# Editing a minibinder against a PIN domain protein

The target is a PIN domain protein: MKRIKVYLDTSVIGGCFDKEFEIYSNKLFDSIRNKYLQAVISDITISELERAPDYISEVLLSLSPDSVEIVNTDSEIIELAEKYLREGIVSENYKSDALHIAIATVYRIDVLVSWNFRHIVNLQKIKLFNSVNLKEGYQVLDIRTPLEVIENGK

The starting minibinder: MSFTEEEEKEIEERFEELYKKFMKLRKKNPKPKKMSLKEDYTLNGKDYIVSVLLLQSDKGKLTFFWLFPPGSPLLILYNRKKYEPIEQ

Computed backbone of the complex, before any changes:
Amino acid sequence: MKRIKVYLDTSVIGGCFDKEFEIYSNKLFDSIRNKYLQAVISDITISELERAPDYISEVLLSLSPDSVEIVNTDSEIIELAEKYLREGIVSENYKSDALHIAIATVYRIDVLVSWNFRHIVNLQKIKLFNSVNLKEGYQVLDIRTPLEVIENGK
Amino acid sequence: MSFTEEEEKEIEERFEELYKKFMKLRKKNPKPKKMSLKEDYTLNGKDYIVSVLLLQSDKGKLTFFWLFPPGSPLLILYNRKKYEPIEQ
Repeated sequence: MKRIKVYLDTSVIGGCFDKEFEIYSNKLFDSIRNKYLQAVISDITISELERAPDYISEVLLSLSPDSVEIVNTDSEIIELAEKYLREGIVSENYKSDALHIAIATVYRIDVLVSWNFRHIVNLQKIKLFNSVNLKEGYQVLDIRTPLEVIENGK
Repeated sequence: MSFTEEEEKEIEERFEELYKKFMKLRKKNPKPKKMSLKEDYTLNGKDYIVSVLLLQSDKGKLTFFWLFPPGSPLLILYNRKKYEPIEQ
């Protein structure tokens, strides 16, 4: 059985150090370290680590190479993200959130995992992102919190 | 938004040039956990930013190079990455 691939945004990594989220973020990373899940991050995620505190990067570096896949943006992904922006789902200031959704959609990642309730794990926005995905010929992207992923995985 | 083979070769040479400058700066500032360097770059009359990021800890090292147009840092047009775990 192949591991379930979970696309992570930086909120999940930062959640390891946030009192509200740390239990489930750390359990998620434990599942990745124990090879029950495979992490997926993108070149966008890596570029964002430039501005993040060093302890965030250390979580990523703690994963073995066979437990993390790094995927790249391309023109197809950028075009899809631009369609999310044109639909007004998120403002231009939150283009990175649109890119995370587009990457996970185009790469057909099993689930996008995030704590970003404002722009990602938000019922209205999930409906809008997936409406665009279906209109453009993509599959619906499953979007969950770390809590939802860990509670279902036992 | 693809580069020709010749353009990719030039970009890789520019990444190597940036890396040499980066390593000189690193020698002067020993062993930061995170360090980056960005420079302007012109290829075939178009302007870009070329960048390198080093992330390192006791558990590994990630070196990431990327190229983007000025004013659009999330538009990554070309990249190279090297992930070097340190076995313990």

Every structure and every effect on binding here is computed from a modelled interface, not measured.

## Round 1

If we introduce Lys34→His and Leu55→Ser into the binder, does predicted binding go down?

Result: Yes, it drops far below the starting design, which remains the baseline. Binder Lys34 forms a salt bridge with target Asp54 and hydrogen-bonds to the target backbone at Leu49, Glu50 and Ala52, while binder Leu55 rests against target Leu49 and Ser57. The variant has no reliable placement, but histidine probably lacks lysine's reach and charge, and serine offers little hydrophobic surface.

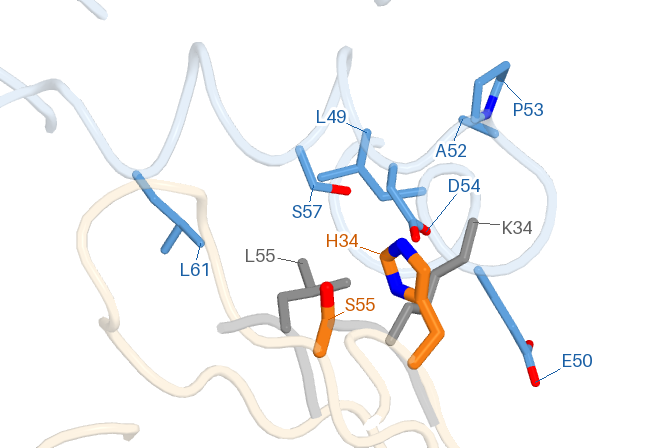
Lys34→His and Leu55→Ser are overlaid on the baseline pose, old side chains gray and new ones orange, with target residues including Leu49, Glu50 and Asp54 in blue. Each close-up shows one of several predicted models, with close polar atoms joined by dashes; only those that persist from model to model count as bonds in the text.

## Round 2

Say we engineer in Leu53→Tyr and Lys59→Ser. Gain, loss or no real change in predicted binding?

Result: A large loss, so the baseline stays. Binder Leu53 lies against target Glu50, and binder Lys59 against target Ser62. Tyrosine may be too bulky and serine too short, but the new pose is uncertain and the effects cannot be separated.

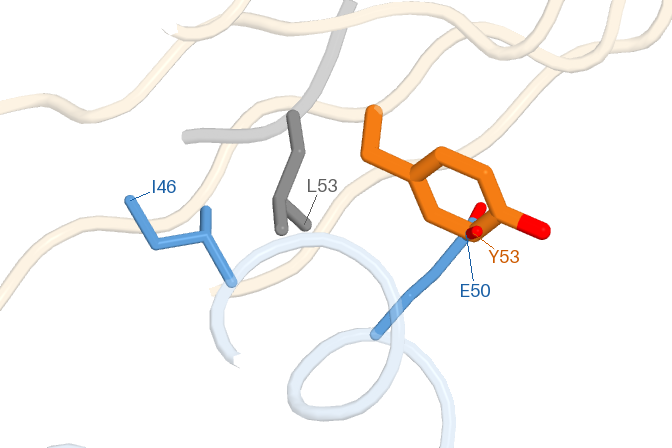
Leu53→Tyr is overlaid on the baseline pose near target Ile46 and Glu50.

## Round 3

Claim: a variant with Leu62→Arg, Ile76→Met and Asn79→Ser is predicted to bind about as well as the baseline. True or false?

Result: False; it is predicted to bind worse and is set aside. In the baseline, binder Leu62 meets target Ile46, binder Ile76 touches target Asp43 and Ile44, and binder Asn79 hydrogen-bonds to target Asp43 and Asn72. Charged arginine plausibly suits a hydrophobic partner poorly, though there is no dependable pose to check.

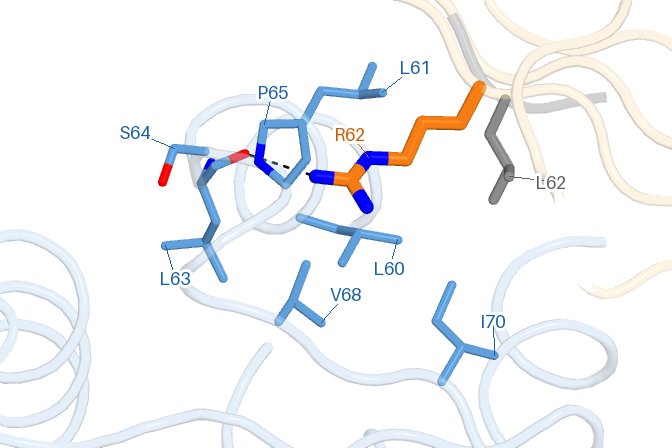
Leu62→Arg appears with target Leu61, Val68 and Ile70.

## Round 4

What are Ser72→Glu and Pro73→Glu likely to do to binding?

Result: They are predicted to enhance it, and both enter the baseline. Neither original residue has a steady target contact. Binder Glu73 now forms a salt bridge with target Arg51, and a backbone hydrogen bond appears between binder Ile76 and target Thr73. Binder Glu72 finds no lasting partner. The charge pairing looks favorable, but neither edit can take the credit alone.

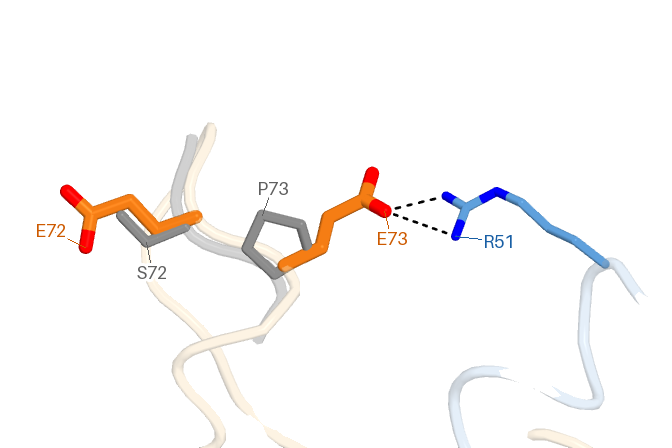
Ser72→Glu and Pro73→Glu are shown with target Arg51.

## Round 5

Which label fits Lys81→Ser: beneficial, detrimental or neutral?

Result: Strongly detrimental in the prediction, so the baseline keeps its lysine. Binder Lys81 lies along target Ile70 and hydrogen-bonds to target Asn72. Shortening it may remove support that this particular baseline needs, although the variant cannot be placed with confidence.

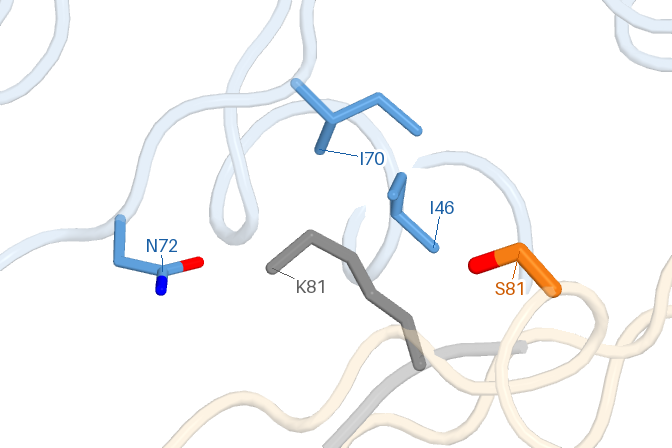
Lys81→Ser is overlaid on the baseline pose near target Ile46, Ile70 and Asn72.

## Round 6

Is predicted binding gained or reduced with Lys33→Glu and Leu74→Tyr?

Result: Greatly reduced, and neither edit is kept. Binder Lys33 touches target Asp54 and pairs with target Glu58, so glutamate would probably be repelled. Binder Leu74 nestles against target Lys95, Ser96 and Leu99, where tyrosine may fit poorly. Without a trustworthy pose, either explanation remains possible.

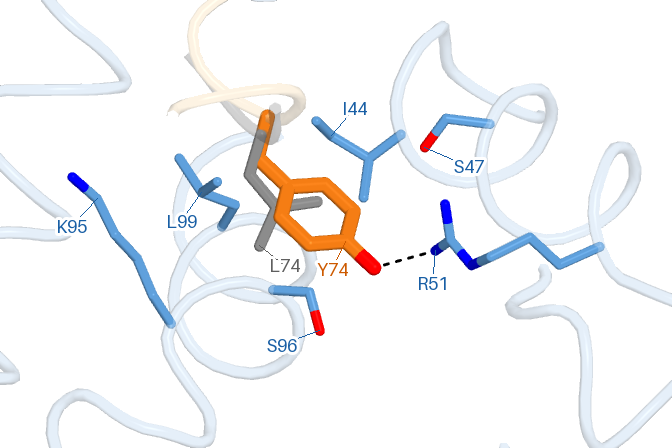
Leu74→Tyr is shown with target Ile44, Lys95, Ser96 and Leu99.

## Round 7

If we introduce Leu55→Lys, Leu62→Gly and Ile76→Met, does predicted binding go down?

Result: Yes, it drops steeply, and the baseline stands. The edits replace the binder's hydrophobic partners for target Leu49, Ile46 and Ile44, respectively. No convincing pose emerges. Adding lysine's charge while removing a whole side chain with glycine plausibly disrupts this packing, and glycine may also loosen the binder's strand.

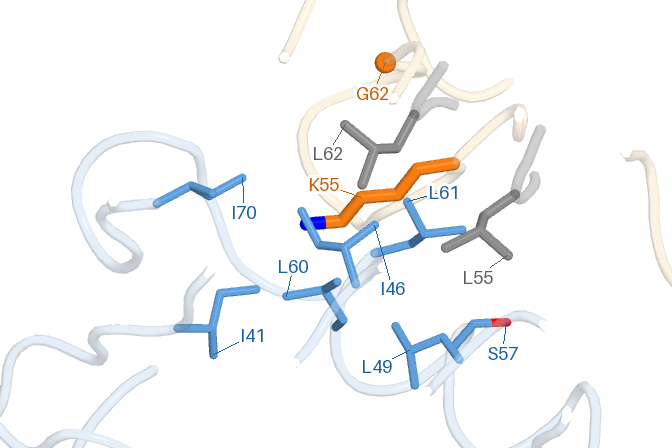
Leu55→Lys and Leu62→Gly are overlaid on the baseline pose near target Ile46, Leu49 and Leu61.

## Round 8

Say we engineer in Trp66→Asn. Gain, loss or no real change?

Result: A large predicted loss, so the edit is dropped. Binder Trp66 only grazes target Ser47 and Glu50, and the variant's placement is unresolved. Such faint contacts do not explain the size of the loss.

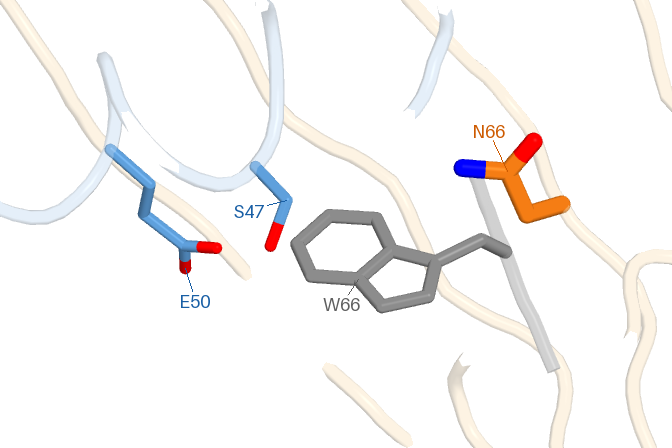
Trp66→Asn appears with target Ser47 and Glu50.

## Round 9

Claim: the Lys61→Leu variant and the baseline are expected to bind about equally. True or false?

Result: False; the variant is predicted to bind far worse and is discarded. Binder Lys61 just brushes target Leu61, and its replacement makes no steady contact. Elsewhere, binder Leu55 shifts from target Leu49 to target Leu61, binder Phe64 trades target Asp43 for Ile70, and binder Leu62 loses target Ile46. The harm seems indirect, arising from rearranged packing nearby.

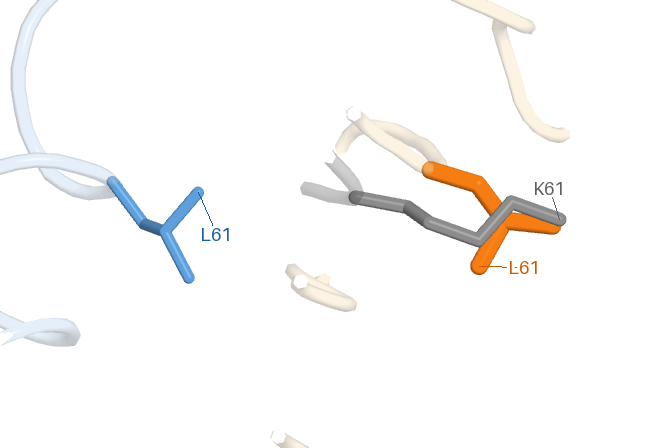
Binder Lys61→Leu is shown with target Leu61.

## Round 10

What are Lys38→His and Leu55→Asp likely to do to binding?

Result: They are predicted to diminish it greatly, leaving the baseline unchanged. Binder Lys38 forms a salt bridge with target Glu50, which a mostly uncharged histidine would struggle to keep. Aspartate at binder position 55 would put a charge beside hydrophobic target Leu49. Both are inferences, since the variant's pose is unreliable.

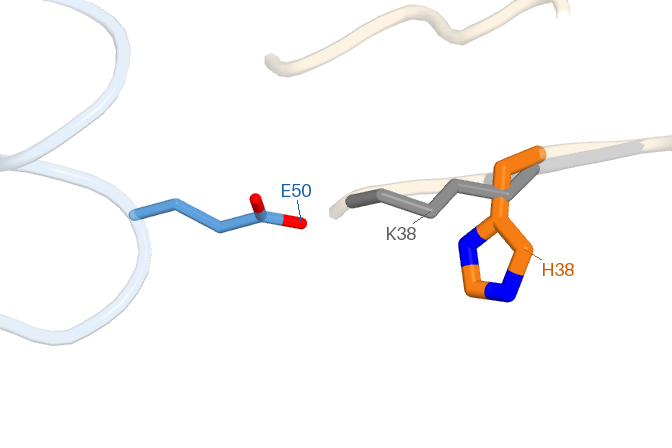
Lys38→His is overlaid on the baseline pose beside target Glu50.

## Round 11

Which label fits Gly60→Asn: beneficial, detrimental or neutral?

Result: Strongly beneficial in the prediction, and it joins the baseline. Binder Gly60 hardly reaches target Leu61, whereas asparagine hydrogen-bonds to the backbone of target Leu61 and Leu63 and rests against target Pro65. Target Leu61 also gains packing from binder Leu55 and a hydrogen bond to its backbone from binder Ser57. A short amide suits exposed backbone groups, and it probably anchors this edge of the interface.

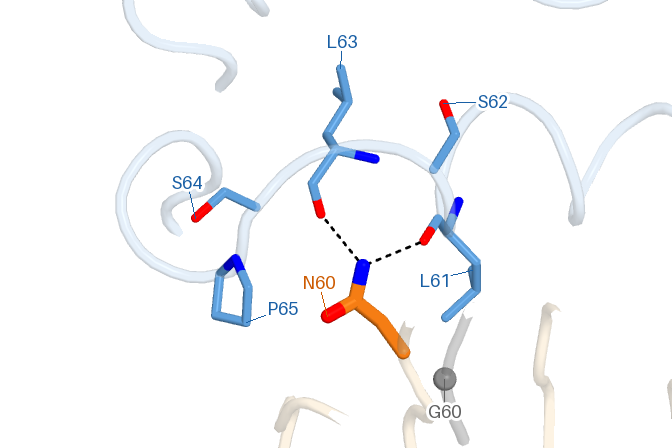
Gly60→Asn is shown with target Leu61, Leu63 and Pro65.

## Round 12

Is predicted binding gained or reduced with Phe64→Trp and Ile76→Leu?

Result: Reduced, so neither is carried forward. Binder Trp64 keeps phenylalanine's contacts with target Asp43 and Ile46 and adds Ser47, while binder Leu76 still meets target Asp43. However, binder Leu74 loses target Ile44, and binder Asn79 loses its hydrogen bond to target Asn72. The larger ring or the altered branching may nudge these neighbors out of place.

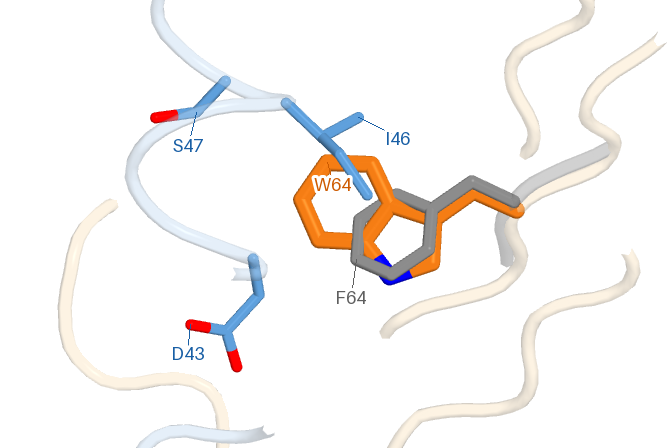
Phe64→Trp appears with target Asp43, Ile46 and Ser47.

## Round 13

If we introduce Leu53→Lys, Ile76→Arg and Asn79→Asp, does predicted binding go down?

Result: Yes, it drops sharply, and the baseline stays. Binder Lys53 and Arg76 add salt bridges to target Glu50 and Asp43, respectively, which their predecessors merely touch. But binder Asp79 lacks asparagine's hydrogen bond to target Asp43, binder Lys38 loses its bridge to target Glu50, and binder Leu55 leaves target Ser57 and Leu61. The new charge pairs apparently cannot repay those losses.

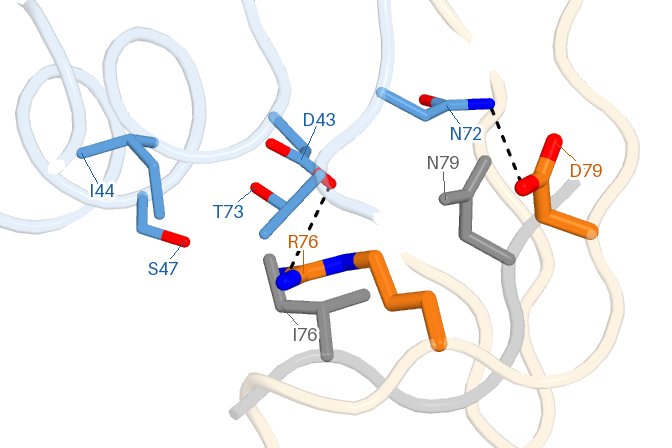
Ile76→Arg and Asn79→Asp are shown with target Asp43, Ile44 and Asn72.

## Round 14

Say we engineer in Leu62→Lys and Asn79→Ala. Gain, loss or no real change?

Result: A large predicted loss, and both are dropped. Binder residue 62 leaves target Ile46 for target Leu61, and alanine cannot make asparagine's hydrogen bonds to target Asp43 and Asn72. Binder Asn60 also loses its hold on target Leu63 and Pro65. Every variant replacing binder Leu62 fares worse, suggesting that leucine matters there, though it is never edited alone.

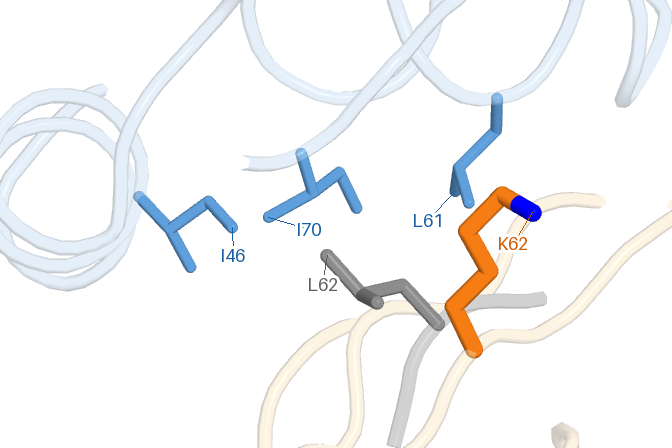
Leu62→Lys appears with target Ile46, Leu61 and Ile70.

## Round 15

Claim: the current baseline is expected to bind about equally with or without Lys81→Ser. True or false?

Result: True, about equally in the prediction, and the baseline is retained. Serine gives up the hydrogen bond to target Asn72 and only skims target Ile70. The same edit is very costly in round 5, so binder Asn60, added since, probably makes the lysine's support dispensable.

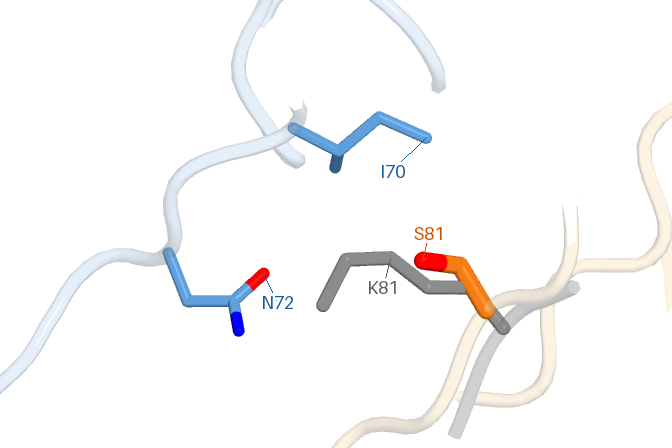
Lys81→Ser is shown with target Ile70 and Asn72.

## Round 16

What is Asn79→Ser likely to do to binding?

Result: Likely nothing, by the prediction, so the baseline stays. Binder Asn79's hydrogen bonds to target Asp43 and Asn72 give way to glancing contacts, and binder Leu55 slips off target Leu61. Those bonds appear to be optional in this baseline.

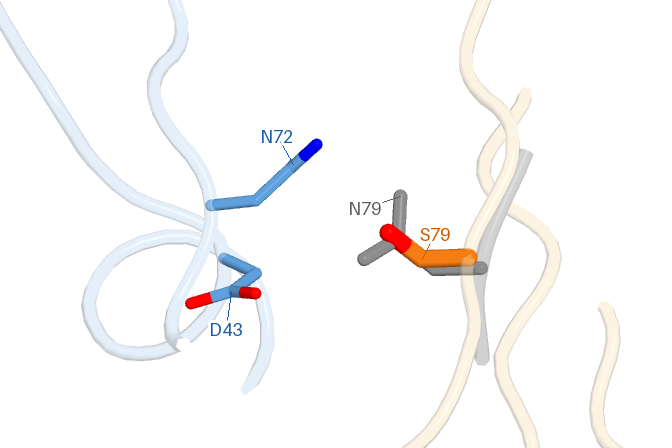
Asn79→Ser appears with target Asp43 and Asn72.

## Round 17

Which label fits Lys20→Glu together with Glu73→Pro: beneficial, detrimental or neutral?

Result: Neutral in the prediction, and neither is adopted. Binder position 20, in a helix, has no steady target contact either way. Restoring proline removes the salt bridge to target Arg51, but also removes a negative charge close to target Glu50. These effects may cancel, or the bridge may simply matter little here.

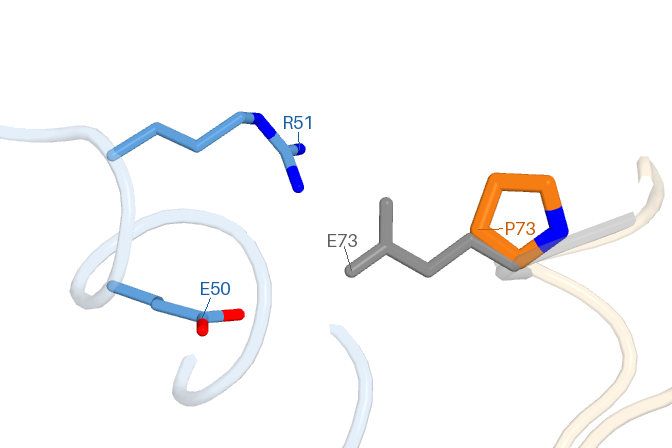
Glu73→Pro is shown with target Glu50 and Arg51.

## Round 18

Is predicted binding gained or reduced with Trp66→Lys, Asn79→Ser and Lys81→Ser?

Result: Gained, and all three enter the baseline. Where binder Trp66 only brushes target Glu50, lysine hydrogen-bonds to target Ser47. Binder Ser79 here keeps the hydrogen bonds to target Asp43 and Asn72, while binder Ser81 touches target Ile70 but loses the bond to Asn72. Each serine edit is neutral alone on the same baseline, hinting that lysine suits this acidic stretch of target helix, but the gain belongs to the combination.

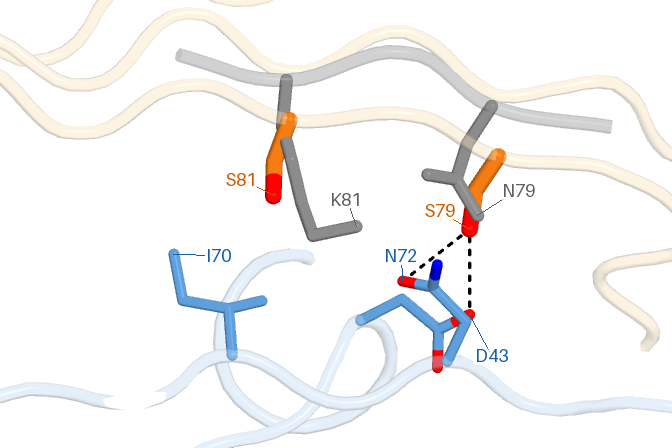
Asn79→Ser and Lys81→Ser are shown with target Asp43, Ile70 and Asn72.

## Which design comes out best?

The round 18 design does, with predicted binding far better than the start. It carries Gly60→Asn, Trp66→Lys, Ser72→Glu, Pro73→Glu, Asn79→Ser and Lys81→Ser.

Its sequence: MSFTEEEEKEIEERFEELYKKFMKLRKKNPKPKKMSLKEDYTLNGKDYIVSVLLLQSDKNKLTFFKLFPPGEELLILYSRSKYEPIEQ

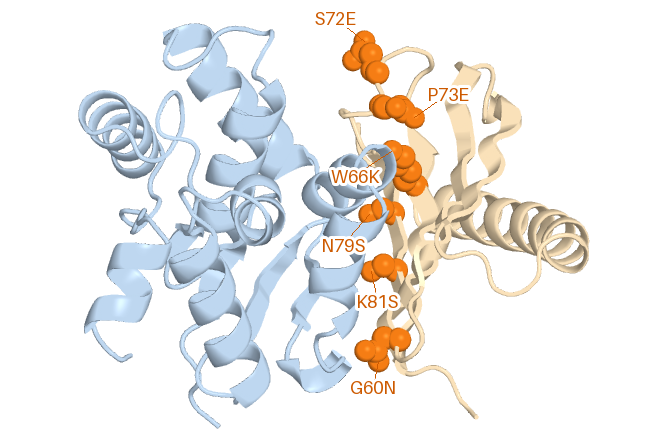
The final complex shows the target in pale blue and the binder in pale orange, with side chains that differ from the start as orange spheres.

## What does this target want from a binder?

The predictions favor a hydrophobic center held by polar anchors. The clearest anchor is binder Asn60, bonded to the backbone of target Leu61 and Leu63. In the center, binder Leu62 and Phe64 cover target Ile46, binder Leu55 meets target Leu61, and binder Leu74 and Ile76 rest on target Ile44.

On evidence from combined edits, the predictions also favor binder lysines at 33 and 34 facing target Asp54 and Glu58, and at 66 reaching target Ser47. With binder Asn60 present, small polar residues suffice at 79 and 81, and the salt bridge to target Arg51 appears optional.

They disfavor leucine at binder position 61 and asparagine at 66, along with variants that put charged or very small residues in the hydrophobic center or larger rings at 53, 64 or 74. An added salt bridge is no assurance of better predicted binding when neighboring contacts are lost.